Student: The target is a bacterial acylphosphatase, and the binder is an antibody Fv, a heavy-chain variable domain paired with a light-chain one. Residues are numbered straight along each chain.

Target sequence: MKRVRLLISGKVQGVWYRQSTLNKAREVGVTGTVKNLDDGRVEAEIQGSEAQVQSMINWCHTGPEHARVDHIDVEDLHLAHNETSFLIMR

Starting design, heavy chain then light chain: VH: EVKLVESGGGLVQPGGSLTLSCATSGFTFTWYVMYWVRQTPEKRLEWVAYITFPNDKKYYSDAVKGRFTISRDNAKNTLFLQMSRLKSEDTAVYYCARSRPRSGLYWGQGTSVTVSS VL: DVVMTQTPLSLPVSLGDQASISCRSSQSLDDGDGGNSLHWYLQKPGQSPKLLIYKNSNRASGVPDRFSGSGSGTDFTLKISRVEAEDLGVYFCSQYNFGPPATFGGGTKLEIK

In silico complex, binder last:
């Protein structure tokens, strides 16, 4: 089990990025959160197996049709013990 | 935990070539931006090159563009810097570094490169 | 690239003195998480740089509380409340805000006068 934070730069707000990430997270079976940051980035926290997290990272580099992803930074996090879903946060 | 170990430094003449290696462990190698950062004899730190994921896009500082090549072997968790047409200005300790967003970089121990006649 | 300007370049002190090092960036380092993407490293003689303070005000593991960071926007300060011999070395500020490349201040050598 791994938990990571993704910091996603580019044209990633106002393009359905958060909702598309939620949909992909449910398909892959990861838990976590996604939100817009005030600096124009999207932040996602993703928890799952290493293979599930890798799948999410790969998808996040593409994103939805109208997104342009310029860069993703990854940061290791401690596991969350009571997380059962993937949520869009404010 | 995160370990970065550089090797391959040495003394080389101007115009010569040298390849640096960085063996890594303790993290999923392909999830991170990897850097070569150098420290000059005057102790200035300068980024040299970095390689991004997932497509291994490669970026170079103006000082080394066209002369140095960054690469990595993901099966062996190893980062490389191929240096050619070396100049005296390239004399430095070369550090392998891994990105650590919002917390800085993880640094190796460094390998010394001296370009001198 | 974000330019980092660090002063002073050399800081002679007596043991027990307070020390203060300034770092200025060419653009704001405020991040979208309410913090600052400004980091401080200490490089002791013969060693690689080691993380001292991250996100301006957070001490790295094992760093004593005599080290503190402050500031915001483009102006930042590292303070050492009481310098000990183990604190001698070169201090660097660094940024890594929205992605590569990381950039660095010119360094401040903390030394005994």

How does the starting design sit?

Tutor: First, a caution: the structures and effects discussed here come from a structural model and are plausible, but nobody has verified them by measurement. In the modelled pose, heavy-chain W31 lies across target K2, V4, E50, V53, Q54 and I57, which come from two strands and a helix, and hydrogen-bonds to Q54. Heavy-chain F53 and P54 reach the helix at H61, while P101 sits against strand residues D73, V74 and E75. The light chain covers the neighbouring edge: Y96 meets D73, F98 lies on D39 and R41, and P100 touches H71. This design is the first reference.

Student: Round one makes two heavy-chain changes, F53A/R102E. What did the old residues do?

Tutor: F53 packs against target I57 and H61. R102 touches L7, pairs with E43 and sits uncomfortably near another positive charge, R5. Together the changes are predicted to weaken binding greatly, so the reference stays. The model settles on no reliable placement for the variant. One possible reason is that E102 would put a negative charge near E43, but the pair can't be separated.

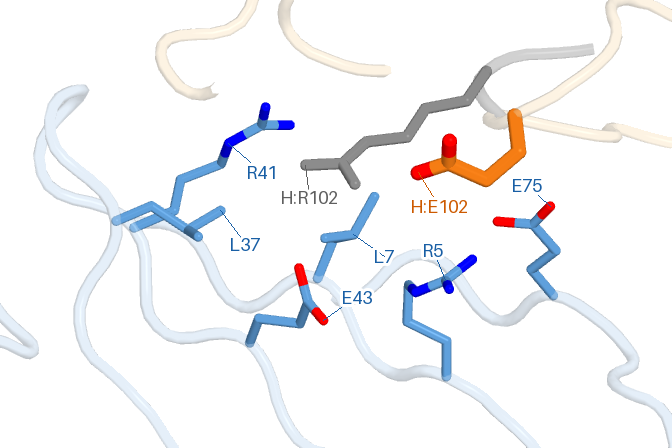
Heavy-chain R102E, with the new side chain (orange) laid over the old one (gray) in the earlier pose, near target R5, L7, L37, R41, E43 and E75 (blue). Only one of the repeated predictions is pictured each time, with dashes for its possible hydrogen bonds; the discussion ignores those that don't recur across predictions.

Student: Next, heavy-chain T52K/P54V. T52 has no lasting contact with the target, and P54 rests on H61. What happens?

Tutor: This pair is predicted to strengthen binding, and both changes enter the reference. K52 now hydrogen-bonds to target H71 and lies against it, while V54 keeps the contact with H61. A likely reason is reach: lysine is long enough to bring a polar group to H71, where threonine fell short. The light-chain F98 backbone loses its hydrogen bond to S9, evidently a tolerable loss in the model.

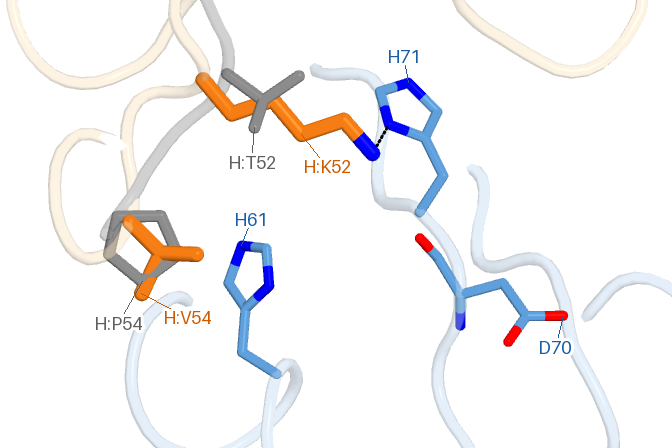
Heavy-chain T52K and P54V beside target H61, D70 and H71.

Student: Now the light chain, with F98V/G99V. F98 covers target D39 and R41, and G99 only grazes H71 and D73.

Tutor: The prediction is weaker binding, so neither change is kept. V98 makes only glancing contacts with S9, R41, H71 and D73, and V99 has no steady one. The G32 backbone also loses its hydrogen bond to D39. Valine is much smaller than phenylalanine, which may explain the thinner cover over D39 and R41, though G99V could share the blame.

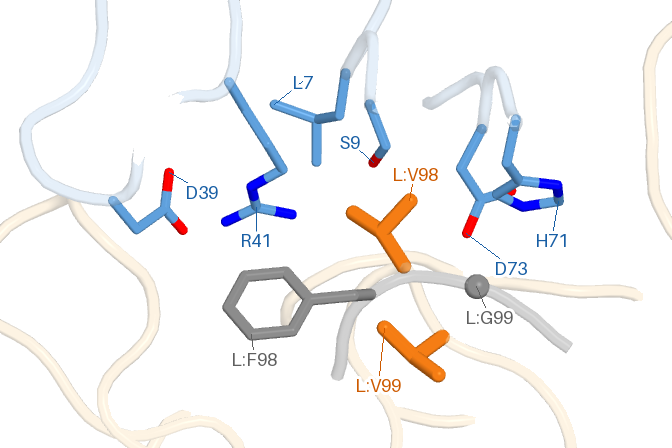
Light-chain F98V and G99V near target L7, S9, D39, R41, H71 and D73.

Student: What about light-chain F98I alone, starting from the same F98 contacts with D39 and R41?

Tutor: Here the model expects binding to strengthen, and I98 joins the reference. Isoleucine still packs on both D39 and R41. It is larger than valine, so it may fill this spot well enough without an aromatic ring. Why it should beat phenylalanine isn't visible in the contacts.

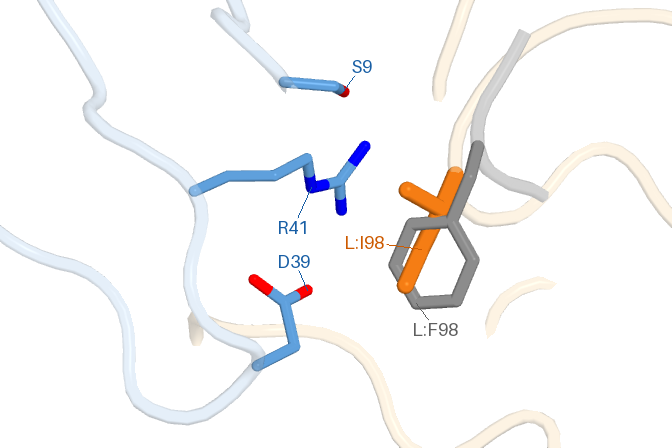
Light-chain F98I against target S9, D39 and R41.

Student: The following round pairs heavy-chain T28E with P101Y. What is at stake?

Tutor: T28 hydrogen-bonds to target E50, and P101 packs against L7, D73, V74 and E75. With both changed, binding is predicted to weaken greatly, and the reference is unchanged. The variant gets no trustworthy pose, so its new contacts can't be read. Placing a glutamate near E50 would bring like charges together, a plausible part of the problem, but P101Y may matter as much.

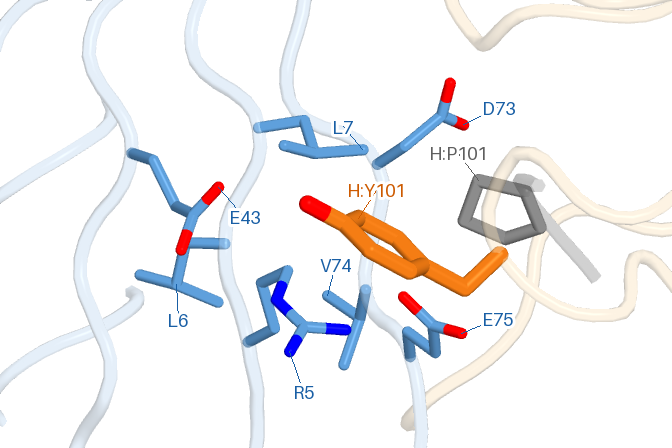
Heavy-chain P101Y laid over the earlier pose, near target R5, L6, L7, E43, D73, V74 and E75.

Student: Heavy-chain S99R is next. S99 merely brushes D73, an acidic residue. Does an arginine help?

Tutor: It is predicted to weaken binding by a wide margin, so S99 stays. R99 does form the salt bridge with D73, and heavy-chain S103 gains a hydrogen bond to E75. But light-chain Y96 loses both its hydrogen bond and its packing on D73, and W31 lets go of V74. The bulky arginine probably takes the place of Y96 at D73, so one new charge pair comes at the cost of existing contacts.

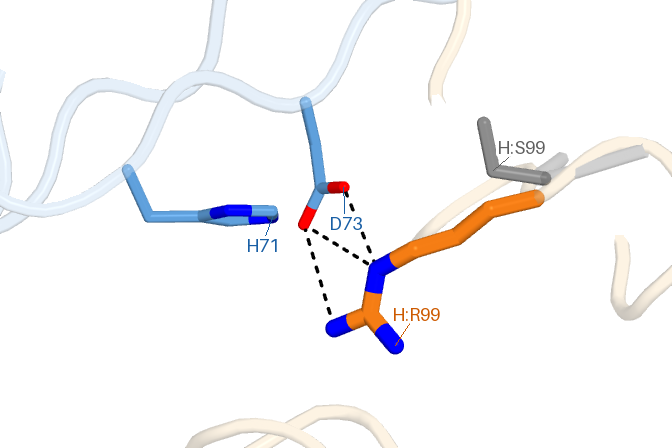
Heavy-chain S99R by target H71 and D73.

Student: Then heavy-chain T28H/W31Y. T28 bonds to E50, and W31 spans K2, V4, E50, V53, Q54, I57 and now V74, with its hydrogen bond to Q54.

Tutor: A large predicted loss of binding; neither change is carried forward. Y31 keeps K2, V4, I57 and V74 and adds D76, but drops E50, V53 and Q54. H28 scarcely meets K2 and D76. The salt bridge from heavy-chain R98 to D76 goes too, although the I98 backbone gains a bond to S9. Tyrosine's smaller ring system likely covers less of this surface, but T28H clouds the comparison.

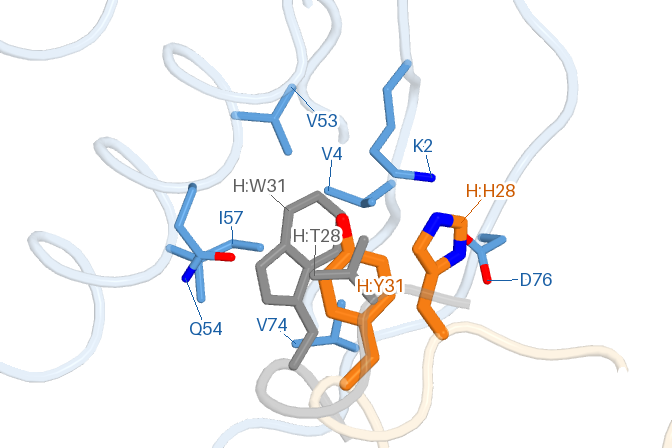
Heavy-chain W31Y and T28H among target K2, V4, V53, Q54, I57, V74 and D76.

Student: Heavy-chain T28A/F53L now. T28 still has its bond to E50, and F53 packs on H61. What does the model say?

Tutor: Binding is predicted to strengthen, and A28 and L53 both enter the reference. Oddly, the contacts shrink: A28 just grazes E50, and L53 has no steady partner on the target. The contacts therefore don't explain the gain, and nothing shows which change brings it.

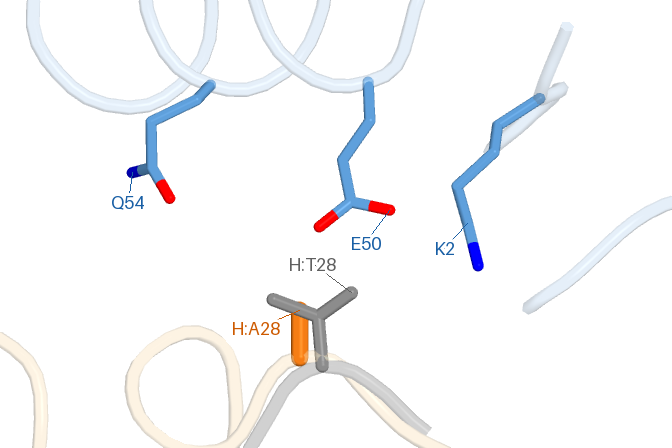
Heavy-chain T28A near target K2, E50 and Q54.

Student: W31Y returns, this time with P101F, both in the heavy chain. W31 has the same broad footprint as before, and P101 lies on L7, D73, V74 and E75.

Tutor: The pair is predicted to weaken binding greatly, leaving the reference alone. Y31 holds K2, V4, V53, Q54 and I57 and bonds to the backbone of E50, but loses V74. F101 keeps the proline's contacts and adds R5. Elsewhere T30 bonds to Q54 and L53 regains H61, while K52 loses H71 and R98 loses D76. Added bulk at 101 may have shifted its neighbours, but two changes are mixed here.

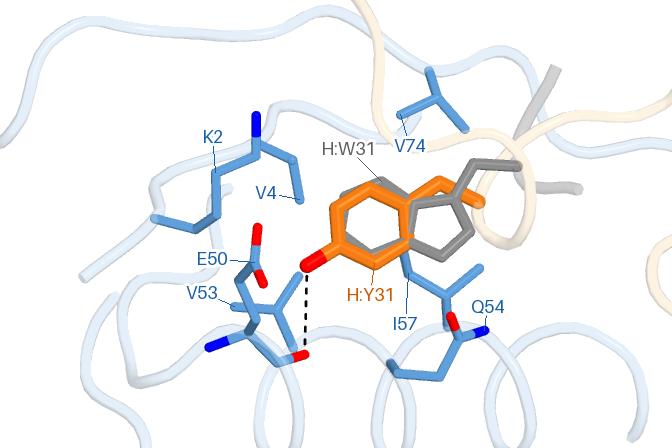
Heavy-chain W31Y over target K2, V4, E50, V53, Q54, I57 and V74.

Student: P101F again, now alongside light-chain G99W. P101 has its usual four contacts, and G99 lightly touches H71 and D73.

Tutor: Once more, much weaker binding is the prediction, and both changes are dropped. F101 again adds R5, and W99 packs on S9, G10 and D70. T30 gains bonds to Q54, and K52 one to the backbone of V69. Against that, W31 loses E50 and V74, and Y32 loses its hydrogen bond to D76. Two large rings may crowd the interface, gaining surface while disturbing better-placed residues.

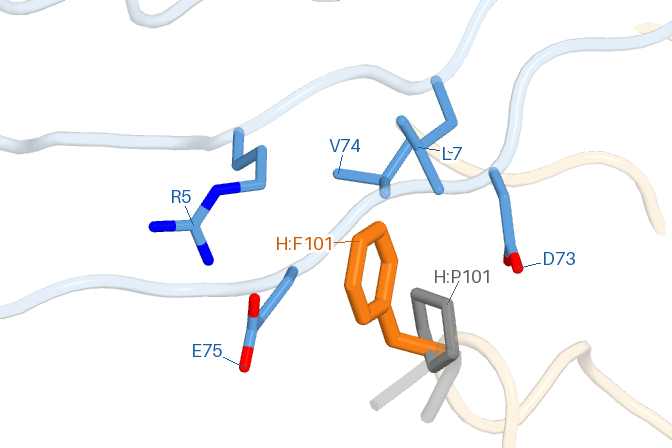
Heavy-chain P101F near target R5, L7, D73, V74 and E75.

Student: Two light-chain changes follow, G32S/Y96S. What do they replace?

Tutor: The G32 backbone bonds to D39, and Y96 both bonds to and packs on D73. Replacing them is predicted to weaken binding severely, so both originals remain. S32 packs on L37 instead, and S96 hardly reaches D73. Heavy-chain S99 picks up a bond to D73 and the R102 backbone one to E75, but W31 and P101 lose V74, I98 loses R41, and light-chain D31 ends up near D39, a like charge. Serine lacks tyrosine's ring, a probable reason for the lost packing, though G32S may contribute.

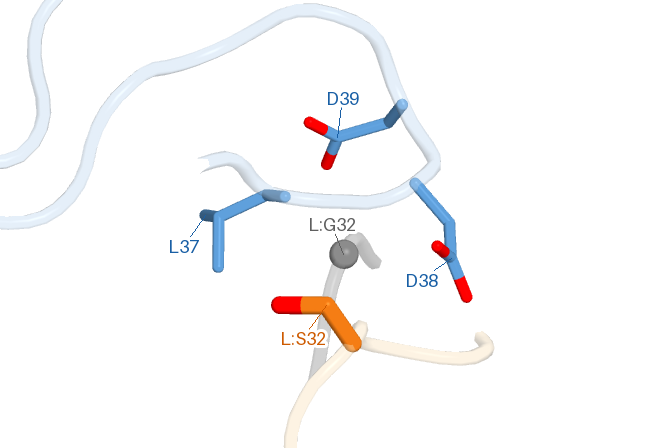
Light-chain G32S near target L37, D38 and D39.

Student: What of heavy-chain T30I with light-chain P100I? T30 barely meets Q54, while P100 packs on H71.

Tutor: The expected effect is a large weakening, so the reference holds. No dependable pose emerges, and the old contacts give no clear reason why two isoleucines should do so badly.

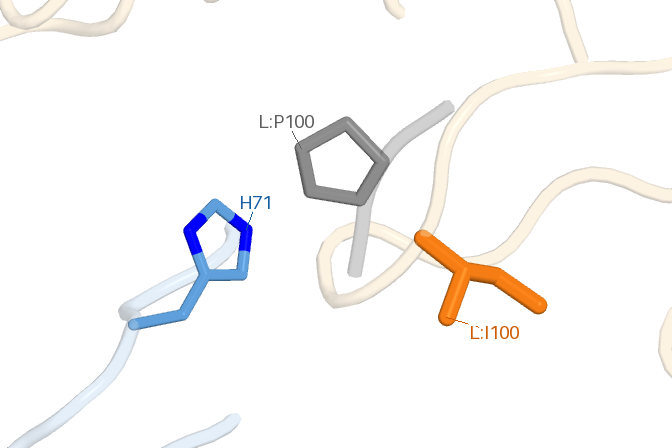
Light-chain P100I laid over the earlier pose, beside target H71.

Student: Next is heavy-chain A28I with light-chain P100S. A28 grazes E50, and P100 is still on H71.

Tutor: This combination, too, is predicted to weaken binding greatly; neither change stays. I28 does pack on E50, but S100 has no steady contact. L53 regains H61, S99 bonds to D73 and R100 packs on E75, while W31 loses V74, Y32 its bond to D76, and the G32 backbone its bond to D39. Small, polar serine may simply offer H71 too little surface, but A28I is not cleared.

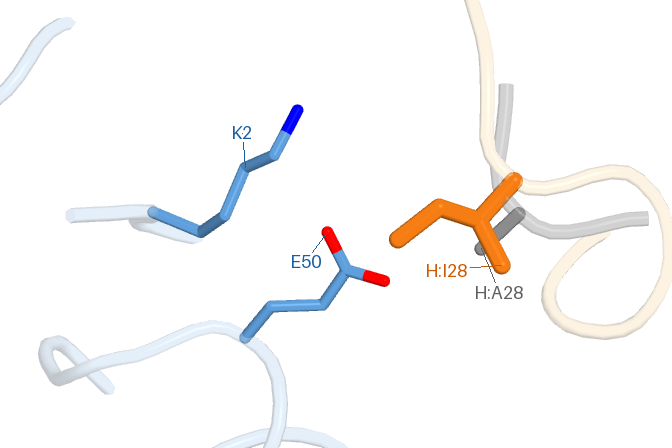
Heavy-chain A28I near target K2 and E50.

Student: Heavy-chain V33H/R102Q: V33 slightly touches H71, and R102 sits near R5. Would removing that like charge help?

Tutor: Not in this pairing: binding is predicted to weaken greatly, and both changes are discarded. The pose is too uncertain to interpret. Easing the charge clash with R5 evidently isn't enough, and the contacts don't show which change does the harm.

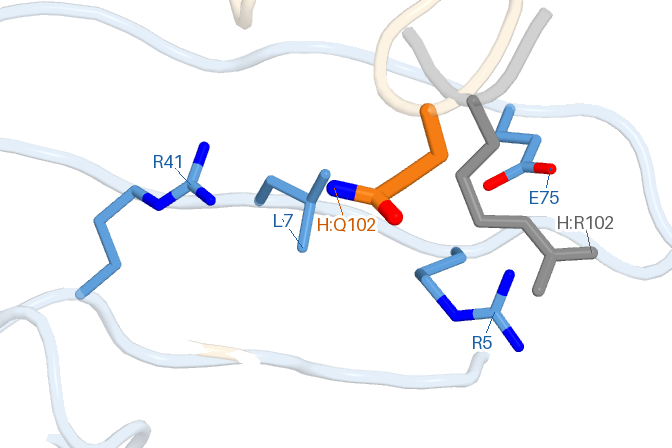
Heavy-chain R102Q laid over the earlier pose, near target R5, L7, R41 and E75.

Student: Then W31Y in the heavy chain by itself, with W31 still spanning K2 to V74 and bonded to Q54.

Tutor: Alone, it is still predicted to weaken binding greatly, so W31 stays. The model gives no confident placement for Y31, but this round isolates the position. The likeliest reason is size: tyrosine has less aromatic surface to spread over so wide a patch.

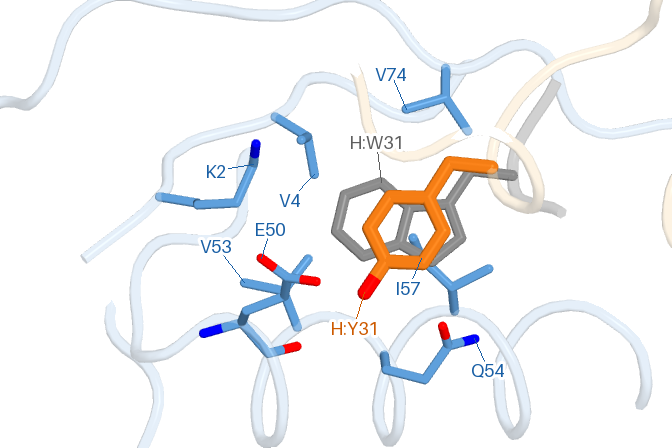
Heavy-chain W31Y laid over the earlier pose, across target K2, V4, E50, V53, Q54, I57 and V74.

Student: Heavy-chain K52R/P101G comes next. K52 bonds to H71 and to the backbone of D70, and P101 covers L7, D73, V74 and E75.

Tutor: Predicted binding is about the same, so the reference keeps K52 and P101. R52 still packs on H71 but without the hydrogen bonds, and G101 only skims D73, V74 and E75. W31 loses V74 and the G32 backbone loses D39, while Y32 packs on D76 and the R102 backbone bonds to E75. Those gains may offset the losses, though the contacts don't settle it.

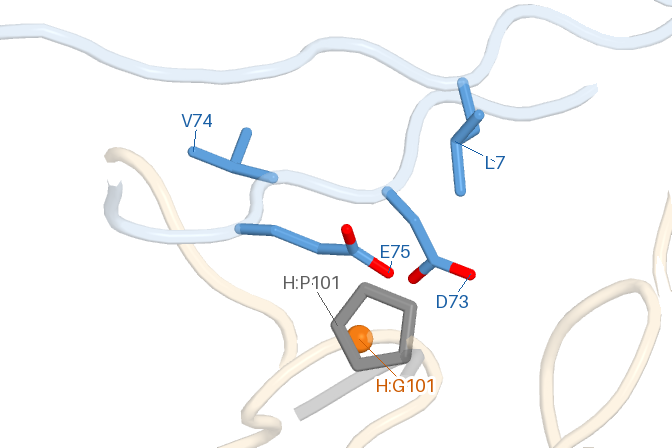
Heavy-chain P101G near target L7, D73, V74 and E75.

Student: And heavy-chain P101F alone, against the same four target residues?

Tutor: A large predicted weakening, with the reference unchanged. F101 touches all four, and L53 regains H61, yet W31 loses K2 and the G32 backbone loses D39. The ring's extra bulk may disturb those neighbours; its own contacts look sound.

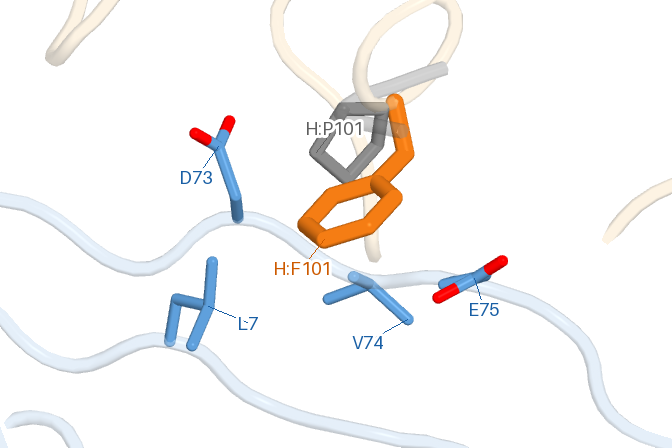
Heavy-chain P101F against target L7, D73, V74 and E75.

Student: Heavy-chain S99R comes back on the newer reference, where S99 has no steady contact. Does the setting change anything?

Tutor: No, binding is again predicted to weaken greatly, and S99 remains. R99 pairs with D73 and bonds to H71, but K52 loses its bond to H71 and Y96 loses D73 entirely. As before, the arginine seems to compete with residues already serving those spots.

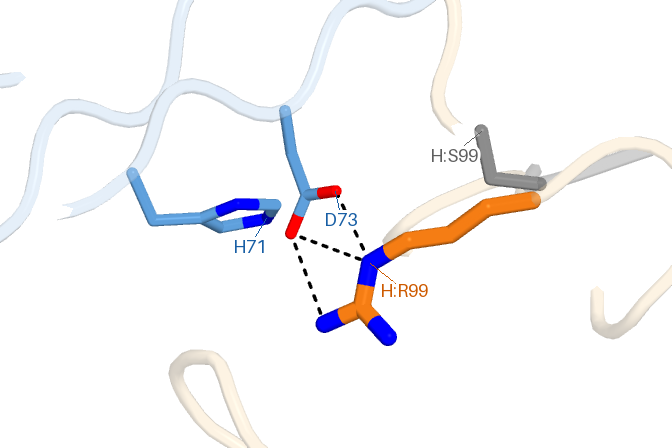
Heavy-chain S99R beside target H71 and D73.

Student: Which design is the overall best?

Tutor: The reference set by T28A/F53L. It also carries heavy-chain T52K and P54V and light-chain F98I, and is predicted to bind far more strongly than the start.

Best design, heavy chain then light chain: VH: EVKLVESGGGLVQPGGSLTLSCATSGFAFTWYVMYWVRQTPEKRLEWVAYIKLVNDKKYYSDAVKGRFTISRDNAKNTLFLQMSRLKSEDTAVYYCARSRPRSGLYWGQGTSVTVSS VL: DVVMTQTPLSLPVSLGDQASISCRSSQSLDDGDGGNSLHWYLQKPGQSPKLLIYKNSNRASGVPDRFSGSGSGTDFTLKISRVEAEDLGVYFCSQYNIGPPATFGGGTKLEIK

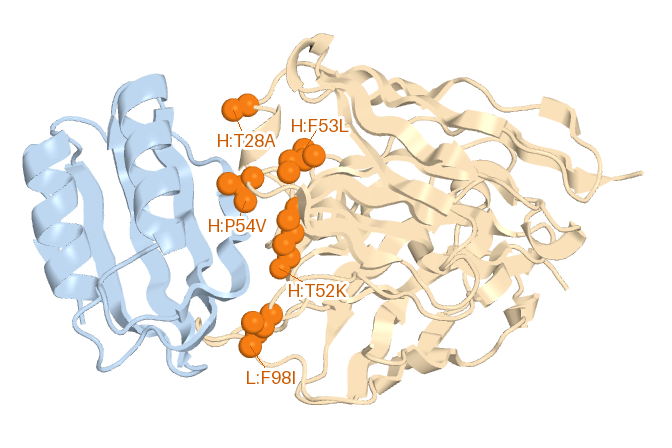
The whole final complex, with the target pale blue, the binder pale orange and the side chains that differ from the start shown as orange spheres.

Student: So what does this target want from a binder?

Tutor: The predictions favor a broad aromatic at heavy-chain 31: tryptophan covers K2, V4, V53 and I57 and bonds to Q54, and tyrosine alone falls well short. At 52, they favor a long, positively charged side chain that reaches H71; lysine arrived with P54V, and arginine held level alongside P101G. Heavy-chain 101 suits compact proline against L7, D73, V74 and E75. Phenylalanine does badly even alone, while glycine was tolerated alongside K52R.

Keep heavy-chain 99 small, since arginine fails twice on its own despite pairing with D73. That acidic residue is better left to light-chain Y96, though Y96S was tested only with G32S. Light-chain 98 favors isoleucine over D39 and R41; valine looked too small, but came with G99V. P100 on H71 seems worth keeping, with doubt, because both replacements had partners.

Heavy-chain A28 and L53 are favored only as a pair, for reasons the contacts don't reveal. Changes at R102 fared badly, always in company. Above all, avoid buying a new contact, even a salt bridge, at the expense of residues already well placed.